# Mutating a minibinder against ribosomal silencing factor RsfS

The starting design is a helical minibinder of 86 residues that lays its second and fourth helices against RsfS, the ribosomal silencing factor from Alphaproteobacteria. All structures and outcomes here are computed predictions, untested by experiment.

Target: MTSAHSLPAEAGVTPQTPSQAPASLHELVLQSLDDDQAQDVVSIPLEGKSTIADYMVIASGRSTRQVAAMAQKLAERIKQAGYGSSRIEGLPAADWVLIDAGDIVVHLFRPEVRTFYNLERMWAFGDQGAA

Starting binder: SEEERERLVKEFKKRVRRFVREYAGKLIGAMEEAQKKLVLIAKMDKKGLEEVLEFLKKKIKEVDSITLKVFLDILINATEGRIAAQ

Backbone model:
């Protein structure tokens, strides 16, 4: 008599996101990129180098579709956390996207575009070793 | 020469003013245009570079587009690197 009409999903690959609110915009940005499986995330403090932001965050997505999705989700999460609207530039092409989150500037690239432009070298990562 | 320095600096400023007017939000185009300005930076002596640096630092505070801020910052860093190499 009777067959099971629903099956519980076995352990999912994605664990539930921690419910703890990020302590800062910087932590929110890093957590958002991590949640969306961004690759090779680099965070560069800009103090002493540039006044455009406090941090520059650079990450890769595996496709233009993932890059665009990560950018939109980041902007959405920033707004939902109360930091206001972010400006996204570089859509719809999405081979390189900039997100202006005020104190944080985020670059999202496809990997080959990131390697080609090598923007990380332009800010001279050696500022910690100079002095 | 001082006359050539003045010409290079004036041309650089003119191209930067045009750049900030025309390339907000246009990442690939802005990168290509910034590379052309790096060529001008490479031709300048220290005094020209110092003048260009002051100009760039003022200009970056005046723009709103993150595309423009990023590329002006790239030009600032390149100019500072050239000065340090003099």
């Amino acid at each position: 008599m009777t067959s099971a009409h629903s099956l519980p999903a076995e352990a999912g690959v994605t664990p539930q996101t921690p419910s703890q609110a990020p302590a800062s915009l910087h932590e929110l940005v890093l957590q958002s990129l991590d949640d969306d499986q961004a690759q090779d995330v680099v965070s560069i403090p800009l103090e002493g180098k540039s006044t455009i932001a406090d941090y520059m965050v650079i990450a890769s997505g595996r496709s233009t579709r993932q890059v665009a999705a990560m950018a939109q989700k980041l902007a959405e999460r920033i707004k939902q956390a109360g930091y206001g609207s972010s400006r996204i530039e570089g859509l719809p092409a999405a081979d390189w996207v900039l997100i202006d989150a005020g104190d944080i500037v985020v670059h999202l690239f496809r990997p080959e575009v990131r390697t080609f432009y090598n923007l990380e070298r332009m800010w001279a990562f050696g500022d910690q070793g100079a002095a | 020469s001082e006359e050539e320095r003045e010409r290079l600096v004036k041309e650089f400023k003119k191209r930067v003013r045009r750049f900030v007017r025309e390339y907000a939000g246009k990442l690939i185009g802005a990168m290509e245009e910034a590379q052309k300005k790096l060529v001008l930076i490479a031709k300048m002596d220290k005094k020209g570079l110092e003048e260009v640096l002051e100009f760039l630092k003022k200009k970056i505070k005046e723009v709103d587009s993150i595309t423009l801020k990023v590329f002006l910052d790239i030009l600032i860093n390149a100019t500072e690197g050239r000065i340090a190499a003099q």

On binder helix 2, L27, I28 and M31 gather around target W96, and the last two also reach target Y117. On helix 4, I66 and V70 rest on the target's strands around L98, while F71 meets target W96 and I74 meets target M122 and W123. Binder S65 and T67 hydrogen-bond to target E89, and binder D73 to target S50 and W123.

Each candidate mutates the current lead, meaning the best binder so far. Residues belong to the binder unless marked as the target's.

## V70->L

V70, on helix 4, touches target L98, H107 and W123. Modelling V70->L suggests about the same binding, so the starting design remains the lead. Leucine keeps target H107 and W123 but loses L98. The site apparently accepts an extra carbon without rewarding it.

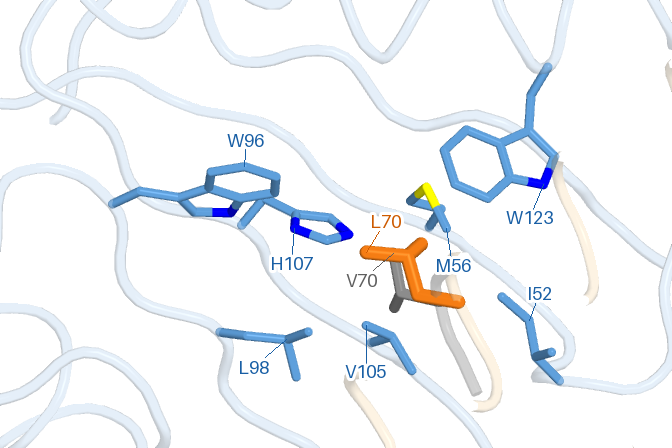
V70->L, with the old side chain gray, the new one orange, and target residues including L98, H107 and W123 blue. Throughout, dashed lines are the polar contacts of just the one model drawn; the text follows the consensus of the predictions, so the two can differ.

## L27->P

L27, at the start of helix 2, lies against target W96, V97 and L98. If L27->P is introduced, binding is predicted to improve, and this candidate becomes the current lead.

Proline keeps target W96 and L98 and exchanges V97 for G90, while binder I28 gains target D95. Proline's ring restricts the backbone and is often well tolerated in a helix's first turn, so it may hold this end in a useful position.

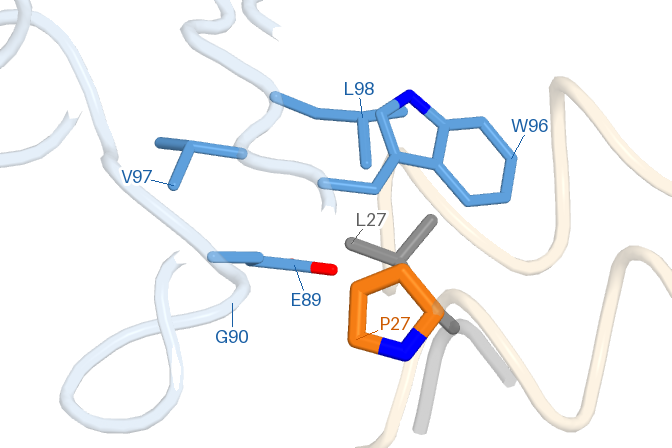
L27->P beside target G90, W96, V97 and L98.

## M31->W + D73->Q + N77->S + R82->H

M31 contacts target W96, Y117 and L119. On helix 4, D73 hydrogen-bonds to target S50 and W123, N77 grazes the same area, and R82 has no lasting partner. Relative to the current lead, predicted binding deteriorates sharply, and the set is dropped.

No reliable bound arrangement emerges. Tryptophan may crowd the target's aromatic rings, but its effect cannot be separated from the others.

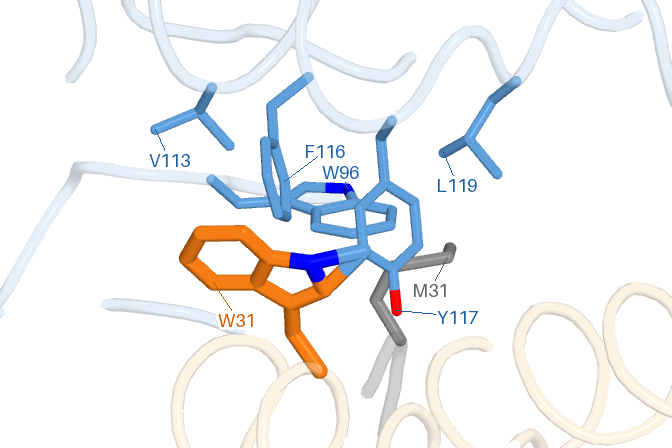
M31->W among target W96, F116, Y117 and L119.

## K13->I + A24->G + I28->R + K59->E

I28, on helix 2, touches target D95, W96 and Y117. K13 (helix 1), A24 (a loop) and K59 (helix 3) do not engage the target. With these mutations, predicted binding goes up, and all four are carried forward.

R28 forms a salt bridge with target D95 and lies against target V113 and Y117. Arginine suits a site where an acid adjoins an aromatic ring, offering both charge and a long packing surface. This plausibly explains the gain, although the mutation is not tested alone.

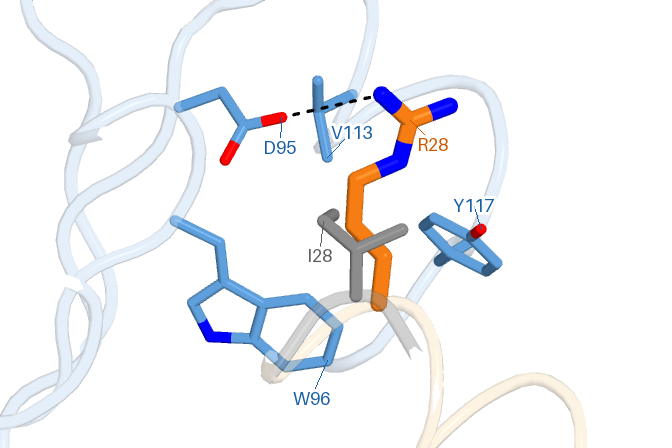
I28->R with target D95, W96, V113 and Y117.

## G25->N + S65->N + I66->K + V70->F

In the loops, G25 brushes target G90 and S65 hydrogen-bonds to target E89. I66 rests on target E89, L98, D100 and V105, and V70 on target L98, H107 and W123. Adding these mutations should make binding much weaker, so none is kept.

The binder cannot be placed with confidence. Burying a lysine charge or fitting a ring into valine's space could each be costly.

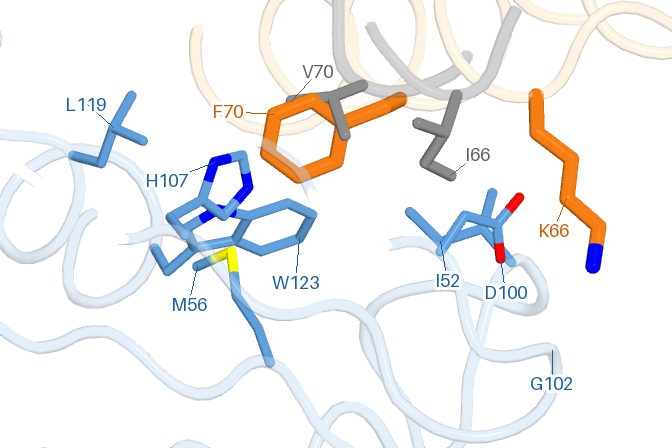
V70->F and I66->K near target I52, D100, H107 and W123.

## L8->K + K26->D + R28->K + D73->Q

R28 pairs with target D95, and D73 meets target S50 and I52. L8 (helix 1) and K26 (a loop) lack stable target contacts. The prediction is a probable impairment, and the current lead stands.

K28 retains the salt bridge but loses target V113. Q73 keeps the hydrogen bond to target S50 and shifts from target I52 to W123. Binder L38, K69 and N77 gain contacts, while V70 leaves target L98. Preserving a charge pair is evidently insufficient here, though no single mutation can be blamed.

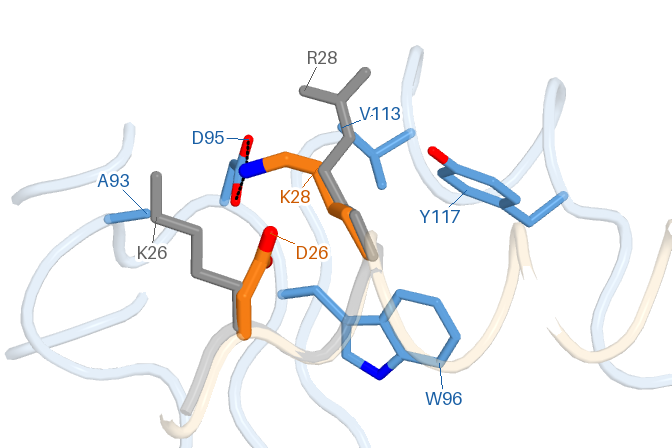
R28->K and K26->D near target A93, D95, V113 and Y117.

## V70->A

V70 sits against target L98, H107 and W123 in the current lead. Modelling V70->A suggests far poorer binding, so valine stays. No dependable complex results. Since leucine is tolerated, the likely problem is that alanine is too small to fill this hydrophobic site.

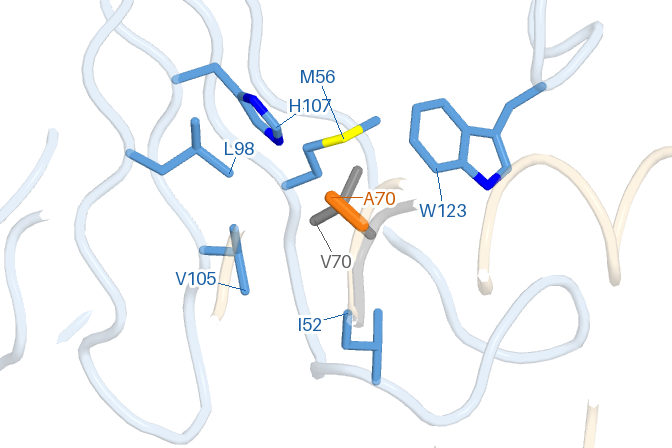
V70->A facing target L98, V105, H107 and W123.

## R28->M + I60->T + I66->L + N77->D

R28 bridges to target D95, and I60 on helix 3 skims target I52. I66 covers target L98 and V105, and N77 hydrogen-bonds to the backbone of target K49. If these mutations are introduced, binding is expected to weaken greatly, and they are discarded.

The new contacts are uncertain. Methionine cannot form the salt bridge, and leucine branches differently from isoleucine, so either could contribute.

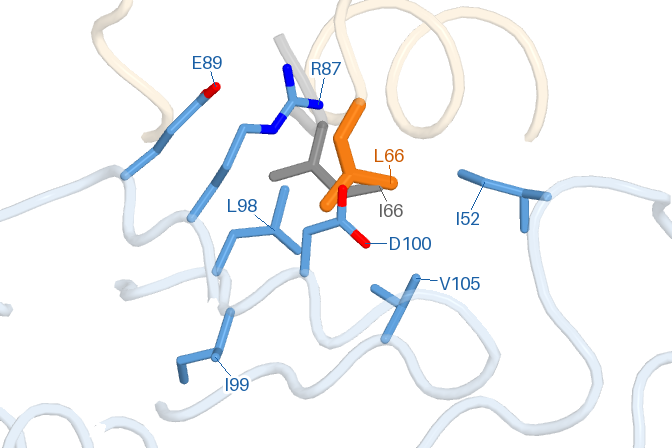
I66->L with target E89, L98, D100 and V105.

## E32->D + D64->N + I66->W + A84->S

E32, on helix 2, hydrogen-bonds to target Y117, and loop residue D64 makes a backbone hydrogen bond with target R87. I66 lies on the target's strands, while A84 on helix 4 has no regular partner. Against the current lead, computed binding deteriorates badly, and nothing is retained.

The model finds no convincing placement. Tryptophan may be too bulky at position 66, although shortening E32 or neutralizing D64 could also matter.

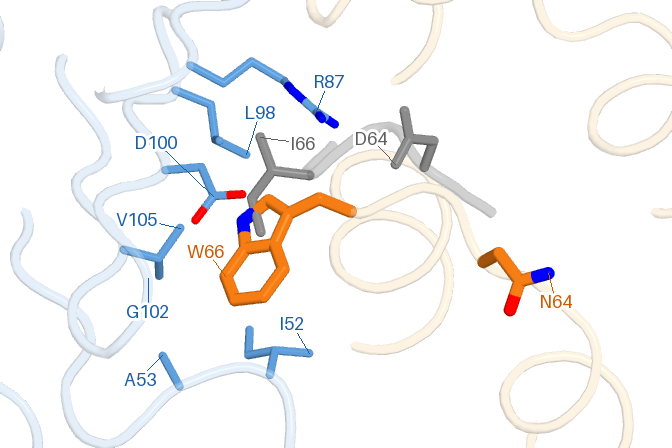
I66->W and D64->N near target R87, L98, D100 and V105.

## R15->E + K37->A + E54->K

These residues lie on helices 1, 2 and 3, respectively, and none holds a target contact. Predicted binding goes up, and the candidate becomes the current lead.

The new side chains also stay off the target. Elsewhere, G25 gains a hydrogen bond between its backbone and that of target G90, and F71 meets target W96. R28 loses target V113, and V70 loses target H107. Altered surface charge may act indirectly, but the contacts give no clear explanation.

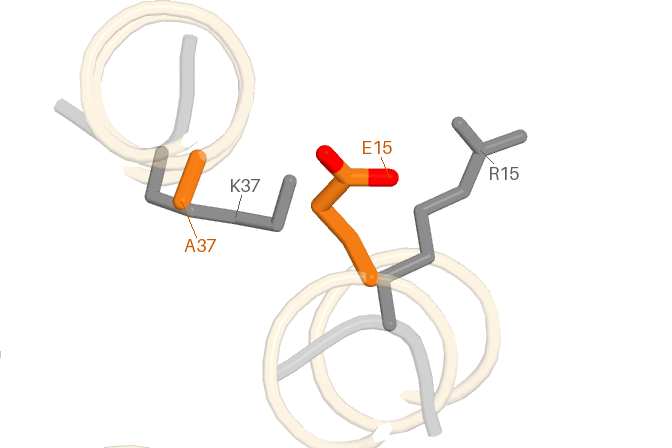
R15->E and K37->A, with no target residue close enough to draw.

## K69->Y

K69, on helix 4, only grazes target I52. Adding K69->Y should make binding far weaker, so lysine remains. No trustworthy pose is available to explain the loss. A rigid ring may fit poorly where a flexible lysine can bend toward solvent.

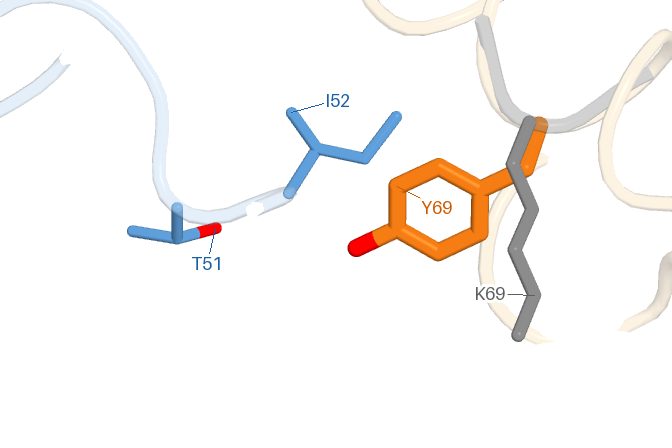
K69->Y beside target T51 and I52.

## R82->N

R82, late in helix 4, has no persistent target contact. R82->N is predicted to be a wash and is not adopted. Asparagine finds no partner either, consistent with a position outside the interface.

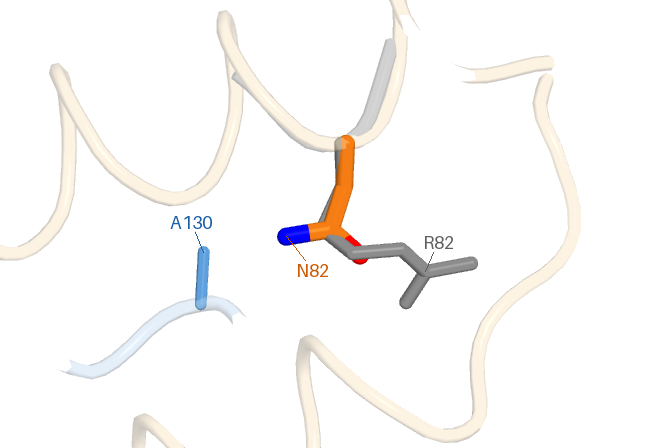
R82->N with target A130.

## L56->A

L56, on helix 3, sits away from the target. Modelling L56->A suggests essentially unchanged binding, and the current lead stays. Alanine also makes no target contact, and R28 regains target V113 without evident benefit.

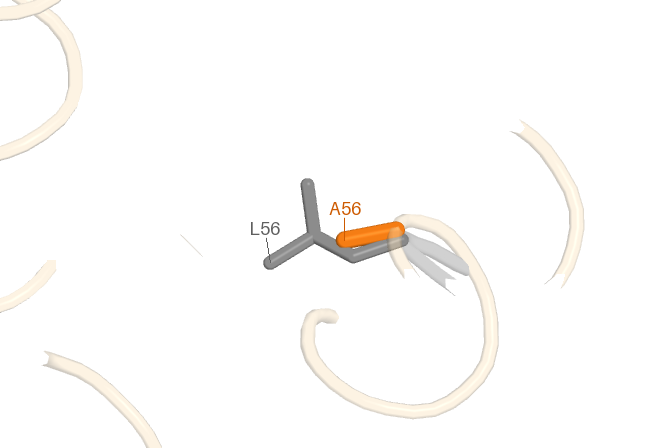
L56->A, with no target residue within drawing range.

## R28->P + M31->V + F71->V + G81->R

R28 engages target D95 and Y117, M31 touches target W96, Y117 and L119, and F71 meets target W96. G81 on helix 4 is free of the target. A large impairment is predicted, and the set is rejected.

P28 loses the salt bridge, V31 loses target L119, and V71 loses target W96. The G25 backbone bond also disappears, though R81 reaches target G126. Reduced packing and the missing charge pair probably act together.

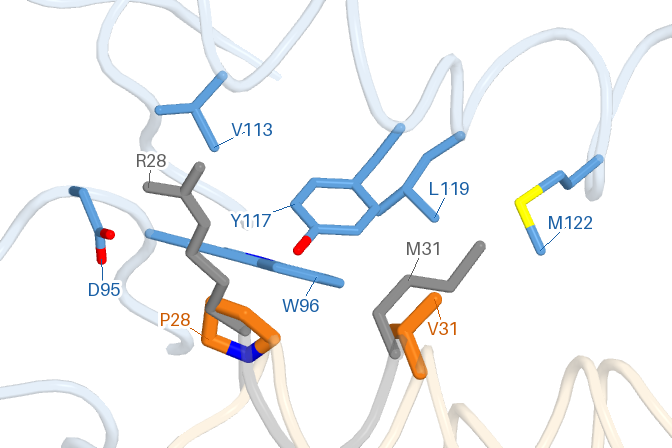
M31->V and R28->P near target D95, W96, Y117 and L119.

## F19->M

F19, on helix 1, makes no sustained contact with the target. If F19->M is introduced, binding is expected to improve, and the mutation joins the current lead.

Methionine stays off the target too. R28 gains a hydrogen bond to target Y117, while M31 loses target L119. Repacking within the binder may adjust helix 2, but the contacts do not establish the cause.

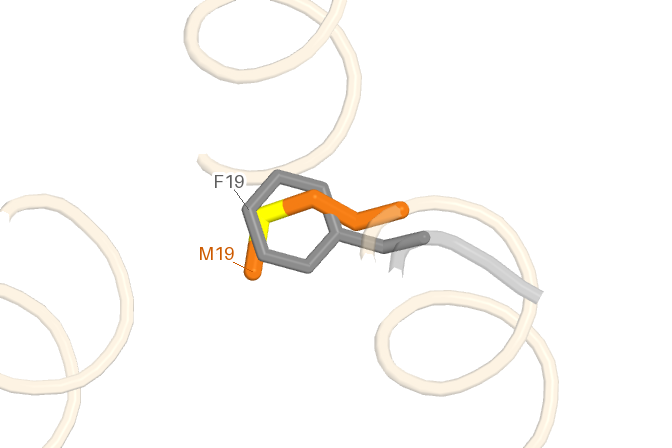
F19->M, with no target residue near enough to show.

## G25->S + M31->K + E32->K + K69->T

G25 bonds to the backbone of target G90, and M31 touches target W96, Y117 and M122. E32 hydrogen-bonds to target Y117, and K69 brushes target I52. Relative to the current lead, predicted binding deteriorates steeply, so these mutations are left behind.

S25 and K32 disengage, and K31 contacts target F116 and Y117 but leaves W96 and M122. T69 settles on target I52, R28 loses its bond to target Y117, and I66 trades target V105 for R87. Placing charge on a hydrophobic patch while losing hydrogen bonds is a plausible combined cause.

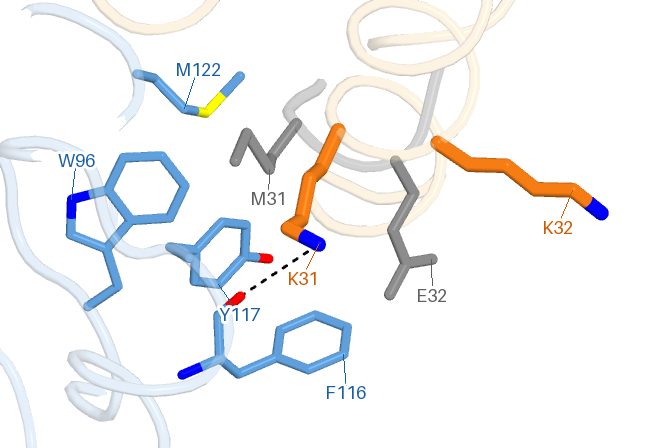
M31->K and E32->K with target W96, F116, Y117 and M122.

## D64->E

D64, in the loop before helix 4, holds target R87 through a salt bridge and a backbone hydrogen bond. With D64->E, predicted binding stays about level, and aspartate is kept. The longer glutamate only skims target R87, which suggests that this pairing contributes little.

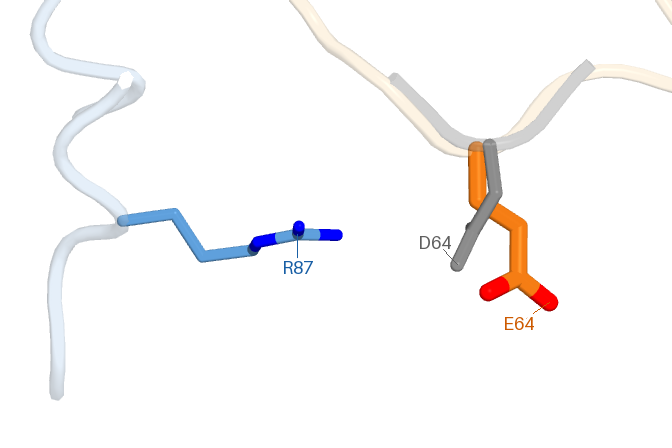
D64->E beside target R87.

## The final design and what RsfS wants

The best design overall carries K13->I + R15->E + F19->M + A24->G + L27->P + I28->R + K37->A + E54->K + K59->E. It is predicted to bind far better than the start, with a confidently modelled interface.

Final binder: SEEERERLVKEFIKEVRRMVREYGGKPRGAMEEAQKALVLIAKMDKKGLEEVLKFLKKEIKEVDSITLKVFLDILINATEGRIAAQ

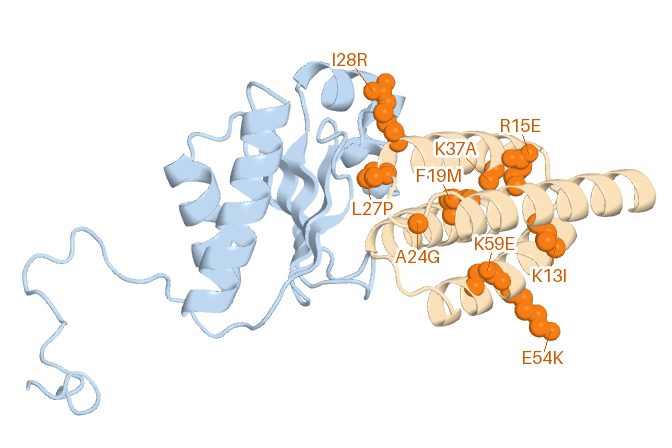
The final complex, with the target pale blue, the binder pale orange, and side chains that differ from the start as orange spheres.

Around helix 2, the predictions favor proline at 27 against target G90, W96 and L98. The preferred designs also have arginine at 28 for target D95 and Y117, a flexible hydrophobic methionine at 31, and hydrogen bonds from G25 and E32, although these preferences come from grouped mutations.

On helix 4, the predictions favor a medium aliphatic side chain at 70, either valine or leucine. I66, F71 and I74 complete the hydrophobic face over target W96, L98, M122 and W123. Polar residues border it, with S65 and T67 bonding to target E89, D73 to target S50, and N77 to the backbone of target K49.

The predictions argue against alanine at 70 and tyrosine at 69 and, less directly, against charge or extra bulk at 31 and 66. They favor preserving this packed face and its polar rim while exploring positions away from the target, where mutations can also improve computed binding.